Q: What chemical problem does this site on the CHY-type domain-containing protein from Debaryomycetaceae pose?

A: It mixes strands and loops, with nonpolar side chains, exposed backbone and both kinds of charge close together. A binder has to cover the greasy parts without stranding polar groups. All structures and binding effects here come from computation, not measurement.

Q: The target sequence is: MSDSPKIISTQQVISPDLTLKGQLVDKHSRCIHYHTTIDIIALKYKCCQTYYPCFQCHQELTNHKVEKYNLTDLESIKVVLCGECYNELLFDEYKNNQMKCVYCHHEFNPGCSLHYDLYFDI

The starting binder, a 64-residue helical miniprotein, is: GPYSEAEIEAMFREHIAIYREVADDPELMPESDRANEIAQRAGPDAYMPEILRLERELLRRARQ

Predicted complex (target, then binder):
């Protein structure tokens, strides 16, 4: 017997320029695929200019090919959303603060670092 | 628009503070979602003042 969280929506508009899409189970970027306490980030995809909690959410909800931000893009484009405080982060801000949000200090899942190549052209 | 960059930034911070306060409240979350739908229909230049008006009213009613 399997217990899973319930999807509450597939889209969350936080403001006109800040939309999160996914198989969302709360308002904090947790999805049906990843929903522990520290699963609170979303990543911005270049192909659609939209945040998703994980790669699988993006693949399930879109029909387009993935385009990834490159190293030059990552110097100036915010690509990580903290689902706790709703601040956007540069990749360096996300990566270089001991897996905690630079603004609200909530812990991030360090396991995401094993899959950066799914999200970015680096 | 009629607002300075500093005014828009301050409005955005207030919006996010209210949004965080209601995000986990099962009674307020649906009202917050509806307020966001209404504010989005007002258009991008009117969004910030409209969402704040609706969110301030939402909190006022919730605190009665």
């Amino acid at each position: 017997m399997s217990d899973s969280p319930k999807i509450i929506s597939t889209q969350q508009v936080i403001s006109p320029d800040l939309t999160l899409k996914g198989q969302l189970v709360d308002k904090h970027s947790r999805c049906i695929h990843y929903h522990t306490t520290i699963d609170i980030i979303a990543l911005k995809y270049k192909c659609c200019q939209t945040y998703y909690p994980c790669f699988q959410c993006h693949q399930e909800l879109t029909n387009h090919k993935v385009e990834k931000y490159n190293l030059t893009d990552l110097e100036s484009i915010k690509v990580v959303l903290c689902g706790e405080c709703y601040n956007e982060l540069l990749f360096d801000e996300y990566k270089n603060n001991q897996m905690k949000c630079v603004y609200c200090h909530h812990e991030f899942n360090p396991g995401c670092s094993l899959h950066y190549d799914l999200y970015f052209d680096i | 628009g009629p607002y300075s960059e500093a005014e828009i930034e301050a409005m955005f911070r207030e919006h996010i503070a209210i949004y965080r306060e209601v995000a986990d409240d099962p009674e307020l979350m649906p009202e917050s979602d509806r307020a966001n739908e209404i504010a989005q229909r007002a258009g991008p230049d009117a969004y910030m003042p409209e969402i704040l008006r609706l969110e301030r009213e939402l909190l006022r009613r919730a605190r009665q």

Is the binder change N36→K likely to strengthen binding?

A: No, it probably weakens it greatly. N36, on helix 2, hydrogen-bonds to the backbone of target V13. With lysine, the complex cannot be placed reliably, so no new contacts reveal the cause. The charged tip may substitute poorly for a short amide.

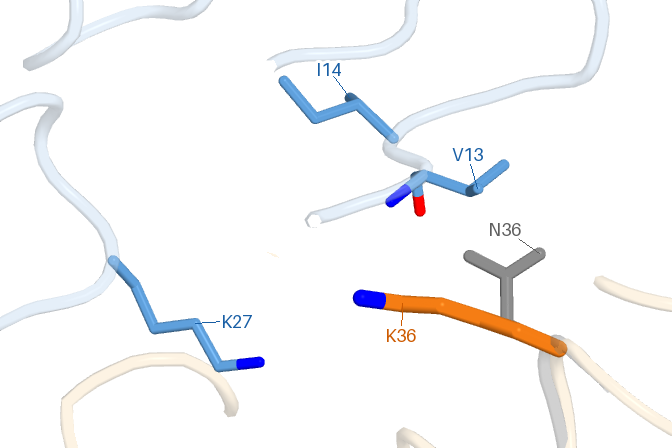
N36→K, overlaid on the reference pose near target V13, I14 and K27, with the old side chain gray, the new one orange and target residues blue. Throughout, dashed lines are the polar contacts of just the one model drawn; some don't hold up in repeat predictions, and the text doesn't count them.

Q: The starting design remains our reference, the best so far. Characterise the outcome of Q40→H.

A: Predicted binding is severely impaired. Q40, also on helix 2, rests against target V13, while the histidine version finds no dependable binding position. A rigid ring may fit worse than a flexible chain.

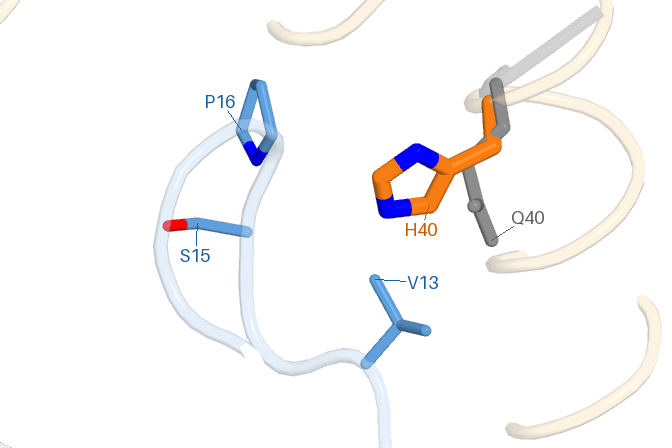
Q40→H with target V13, S15 and P16.

Q: Does the candidate with D33→W and Y47→T bind more tightly than the reference?

A: No, far less tightly, by prediction. D33 on helix 2 forms a salt bridge with target K27, and Y47 on helix 3 lies against target S15 and P16. The candidate gives up both a charge and a broad ring, and its placement becomes uncertain. Either change could be responsible.

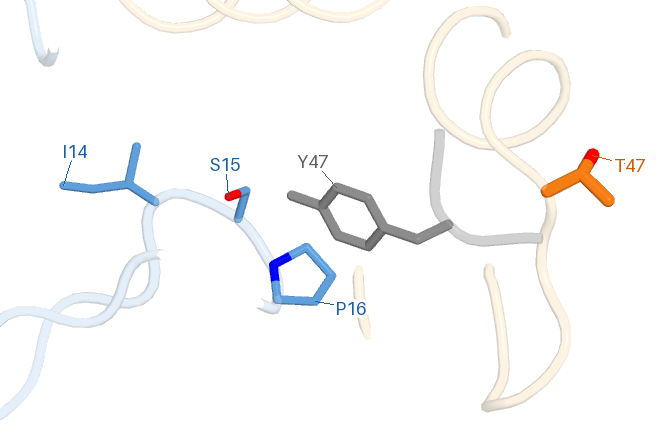
Y47→T, overlaid on the reference pose near target I14, S15 and P16.

Q: Which direction does binding move with Q40→Y?

A: Sharply downward, in the prediction. As with histidine, the contact with target V13 gives way to an unresolved arrangement. Together they suggest that this position accommodates aromatic rings poorly.

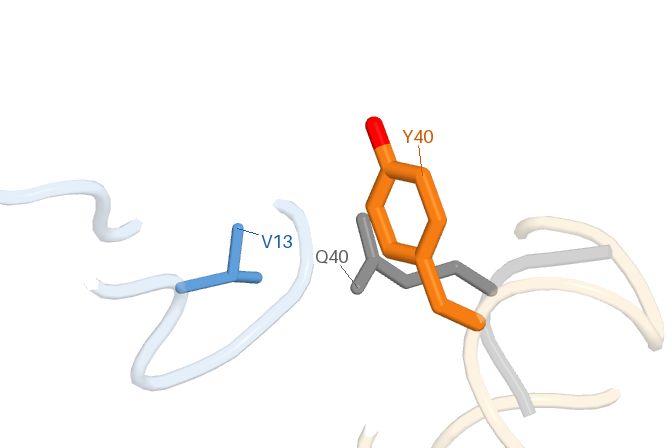
Q40→Y beside target V13.

Q: Tell me what F12→R with A23→V does to affinity.

A: The pair raises predicted affinity and becomes the reference. Both sit on helix 1. Alanine touches only target K27, whereas valine also reaches Y86, plausibly burying more nonpolar surface. F12's contact with target S15 goes, and R12 has no consistent partner at this stage. Binder N36 adds a hydrogen bond to the target's I14 backbone, while R20 lets go of target E84 and Q40 of V13. Neither change can be credited alone.

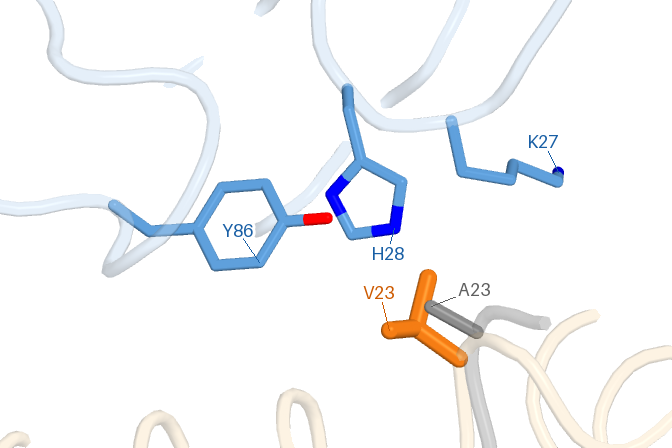
A23→V with target K27, H28 and Y86.

Q: Does R20→H with Y47→I enhance binding?

A: No, it is expected to reduce it. On helix 1, H20 keeps arginine's contact with target C85 and adds a hydrogen bond to the E84 backbone. But I47 touches only P16, where tyrosine also covers S15. Binder M29 leaves target K27, and N36 loses its bond to I14. These losses may outweigh the gains.

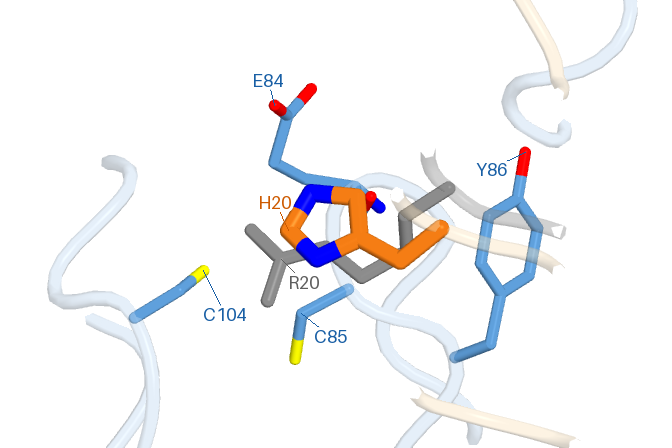
R20→H with target E84, C85, Y86 and C104.

Q: Is M48→Y likely to strengthen binding?

A: Yes, likely, and it is carried forward. M48, on helix 3, has no lasting contact with the target. Tyrosine hydrogen-bonds to target D17, whose carboxylate is a natural acceptor for a hydroxyl. That added bond probably explains the gain.

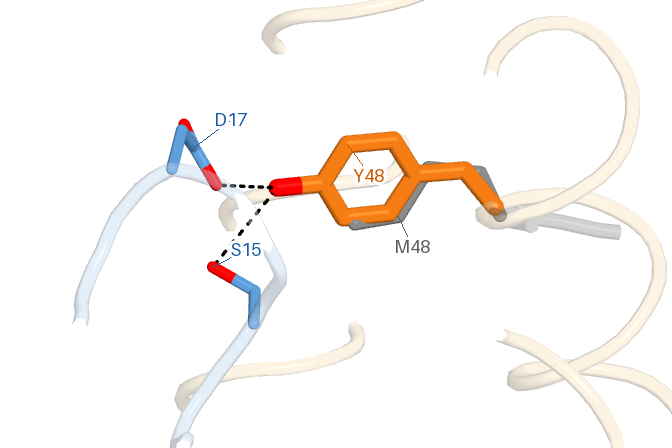
M48→Y with target S15 and D17.

Q: How would you characterise Y19→I with Y47→N?

A: Modelled binding is badly impaired. Y19, on helix 1, hydrogen-bonds to target Q12 and presses against I14 and Y86, while Y47 covers S15 and P16. Without both rings, no trustworthy arrangement emerges. Lost surface is a plausible cause, though the two effects cannot be separated.

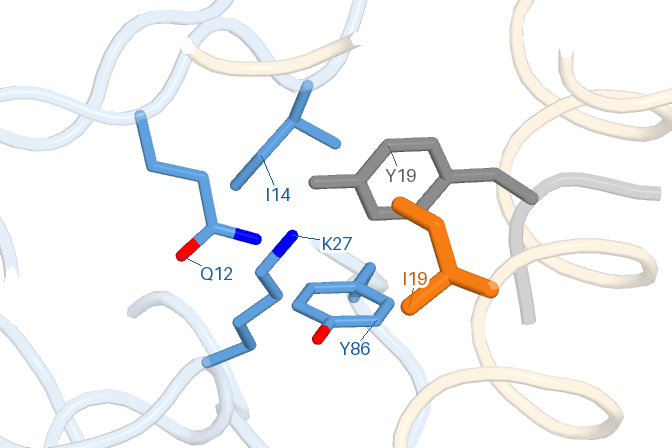
Y19→I with target Q12, I14, K27 and Y86.

Q: Does the Y19→R variant bind more tightly than the reference?

A: No, it is predicted to bind less tightly. Arginine still lies against target Y86 but gives up the Q12 hydrogen bond and the I14 contact. Binder N36 also loses its bond to I14. Tyrosine appears to suit this spot because it offers a flat nonpolar face and a polar tip together.

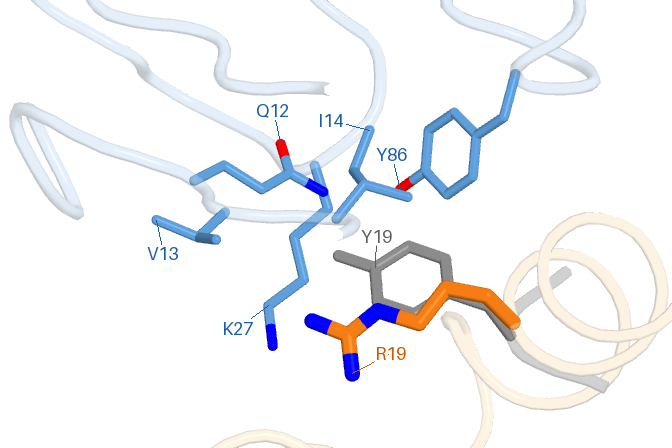
Y19→R with target Q12, V13, I14, K27 and Y86.

Q: Which way does binding move with I16→Y and D24→L?

A: Downward, as computed. On helix 1, position 16 trades target Y86 for I14, S15 and L18, hydrogen-bonding to S15. In the following loop, L24 touches target K27, H28 and Y86 but cannot keep aspartate's hydrogen bond to H28. Binder Y48 loses its bond to D17, N36 its bond to I14, and R12 a salt bridge that it makes with E88 in the reference. The extra packing seems not to repay these polar losses.

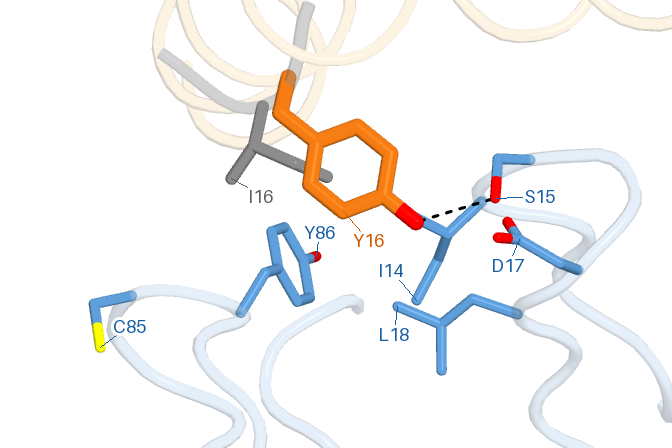
I16→Y with target I14, S15, D17, L18, C85 and Y86.

Q: What do I16→W and Y19→I do to affinity?

A: They lower predicted affinity substantially. W16 keeps target Y86, bonds to its backbone and spreads onto I14, S15 and L18. I19 retains only Y86, dropping Q12 and I14. Binder R12 loses target E88, V23 loses Y86, and N36 loses I14. The bulky ring may disturb its neighbours, though removing Y19 could also account for the decline.

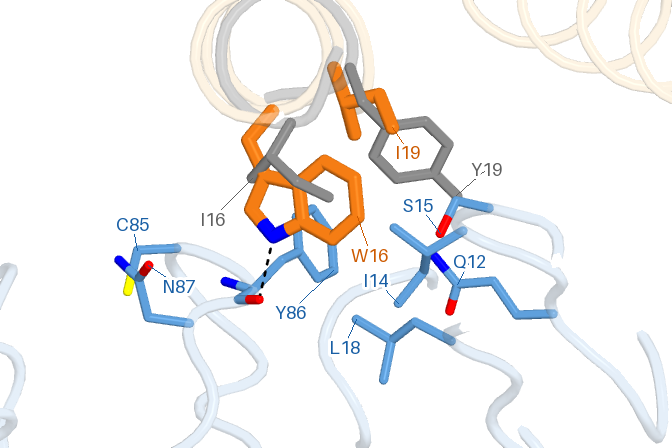
I16→W and Y19→I with target Q12, I14, S15, L18, C85, Y86 and N87.

Q: Does D33→E with N36→R enhance binding?

A: No, predicted binding is essentially unaltered, so the reference stays. The salt bridge to target K27 and the backbone bonds to V13 and I14 all fade to glancing contacts. Binder Y47 leaves S15, and R12 gains packing against D17. The contacts do not explain this tolerance, but it cautions against treating D33 or N36 as indispensable.

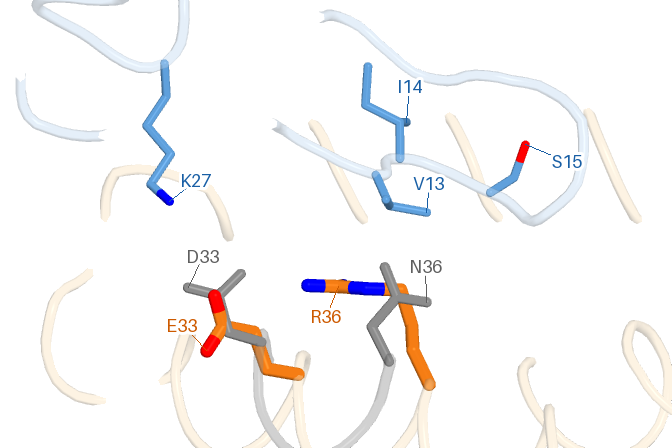
N36→R and D33→E with target V13, I14, S15 and K27.

Q: Are R20→P and Y47→R likely to strengthen binding?

A: No, they probably weaken it. P20 keeps target C85 and adds Y86. R47 keeps P16 and forms a salt bridge with D17, but leaves S15. The contacts mostly increase, so the cost may lie elsewhere: proline lacks the backbone NH that a helix uses, and arginine may not replace the ring well.

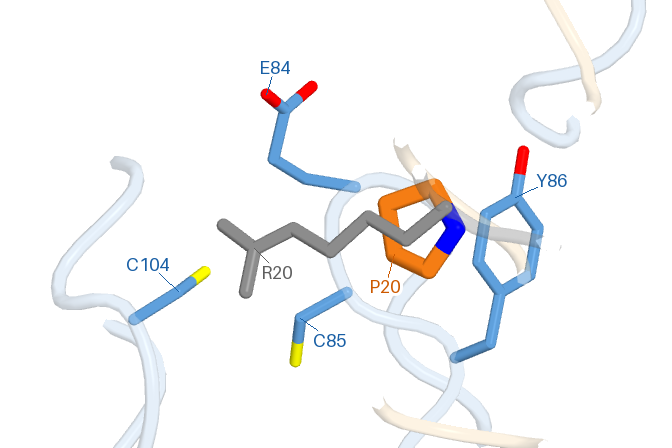
R20→P with target E84, C85, Y86 and C104.

Q: Characterise the outcome of V23→P with I38→A.

A: Binding is heavily impaired in the model, and the binder shifts. Valine's packing against target K27 and Y86 shrinks to a brush with K27. Binder Y19 moves off I14 toward K27, and R12 loses salt bridges to D17 and E88. Position 38, on helix 2, has no regular target contact either way. Proline may distort helix 1, or alanine may loosen the binder's fold.

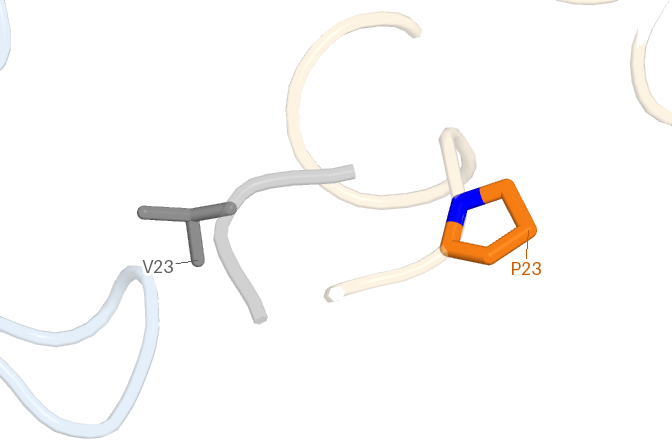
V23→P, with the reference binder overlaid on the candidate's pose.

Q: Does the A35→L variant bind more tightly than the reference?

A: Yes, more tightly by prediction, and it becomes the reference. Neither residue at this helix 2 position holds a contact with the target, though binder Y48 now packs against target S15. Leucine may improve packing within the binder, but the contacts do not establish that.

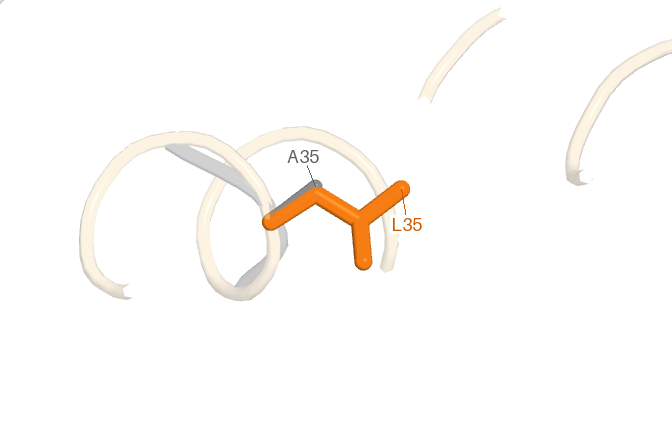
A35→L, with no target residue near enough to be drawn.

Q: Which direction does binding move with H15→F and N36→L?

A: Downward, according to the prediction. H15 on helix 1 hydrogen-bonds to the target's I14 backbone, and N36 to that of V13 and I14. F15 instead packs on S15 and P16, and L36 on V13, I14 and S15. Binder R12 also loses its bridge to E88. Covering backbone groups without offering them hydrogen bonds is a plausible cost.

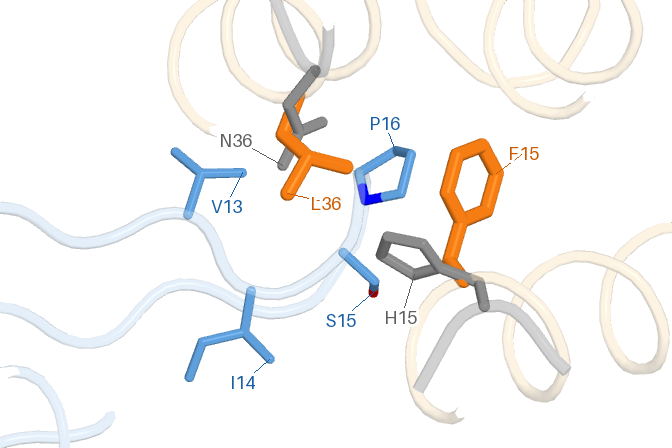
N36→L and H15→F with target V13, I14, S15 and P16.

Q: Which design is best overall?

A: The one combining F12→R, A23→V, M48→Y and A35→L, with far better predicted binding than the start.

Its sequence is: GPYSEAEIEAMRREHIAIYREVVDDPELMPESDRLNEIAQRAGPDAYYPEILRLERELLRRARQ

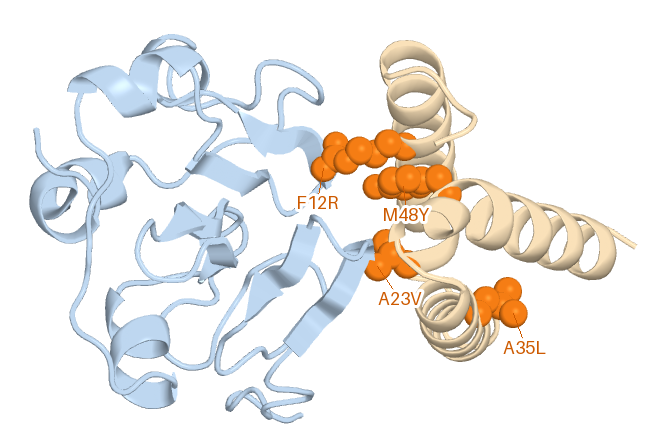
The whole final complex, with the target pale blue, the binder pale orange and side chains that differ from the start as orange spheres.

Q: What does this target want from a binder?

A: The predictions favor compact nonpolar side chains at binder positions 16 and 23 against target Y86, with R20 alongside and a tyrosine at 19 spanning Q12, I14 and Y86. They favor tyrosines at 47 and 48 over target S15, P16 and D17, and hydrogen-bonding partners such as H15 and N36 for the V13 and I14 backbone. Around these, binder R12 pairs with target D17 and E88, D24 with H28, and D33 and M29 with K27, while leucine at 35 seems to help indirectly.

They disfavor rings at 40, lysine at 36 and arginine at 19. With less certainty, because the changes come in pairs, they also disfavor prolines in helix 1, large aromatics at 16, replacing Y47, and trading hydrogen bonds for nonpolar bulk.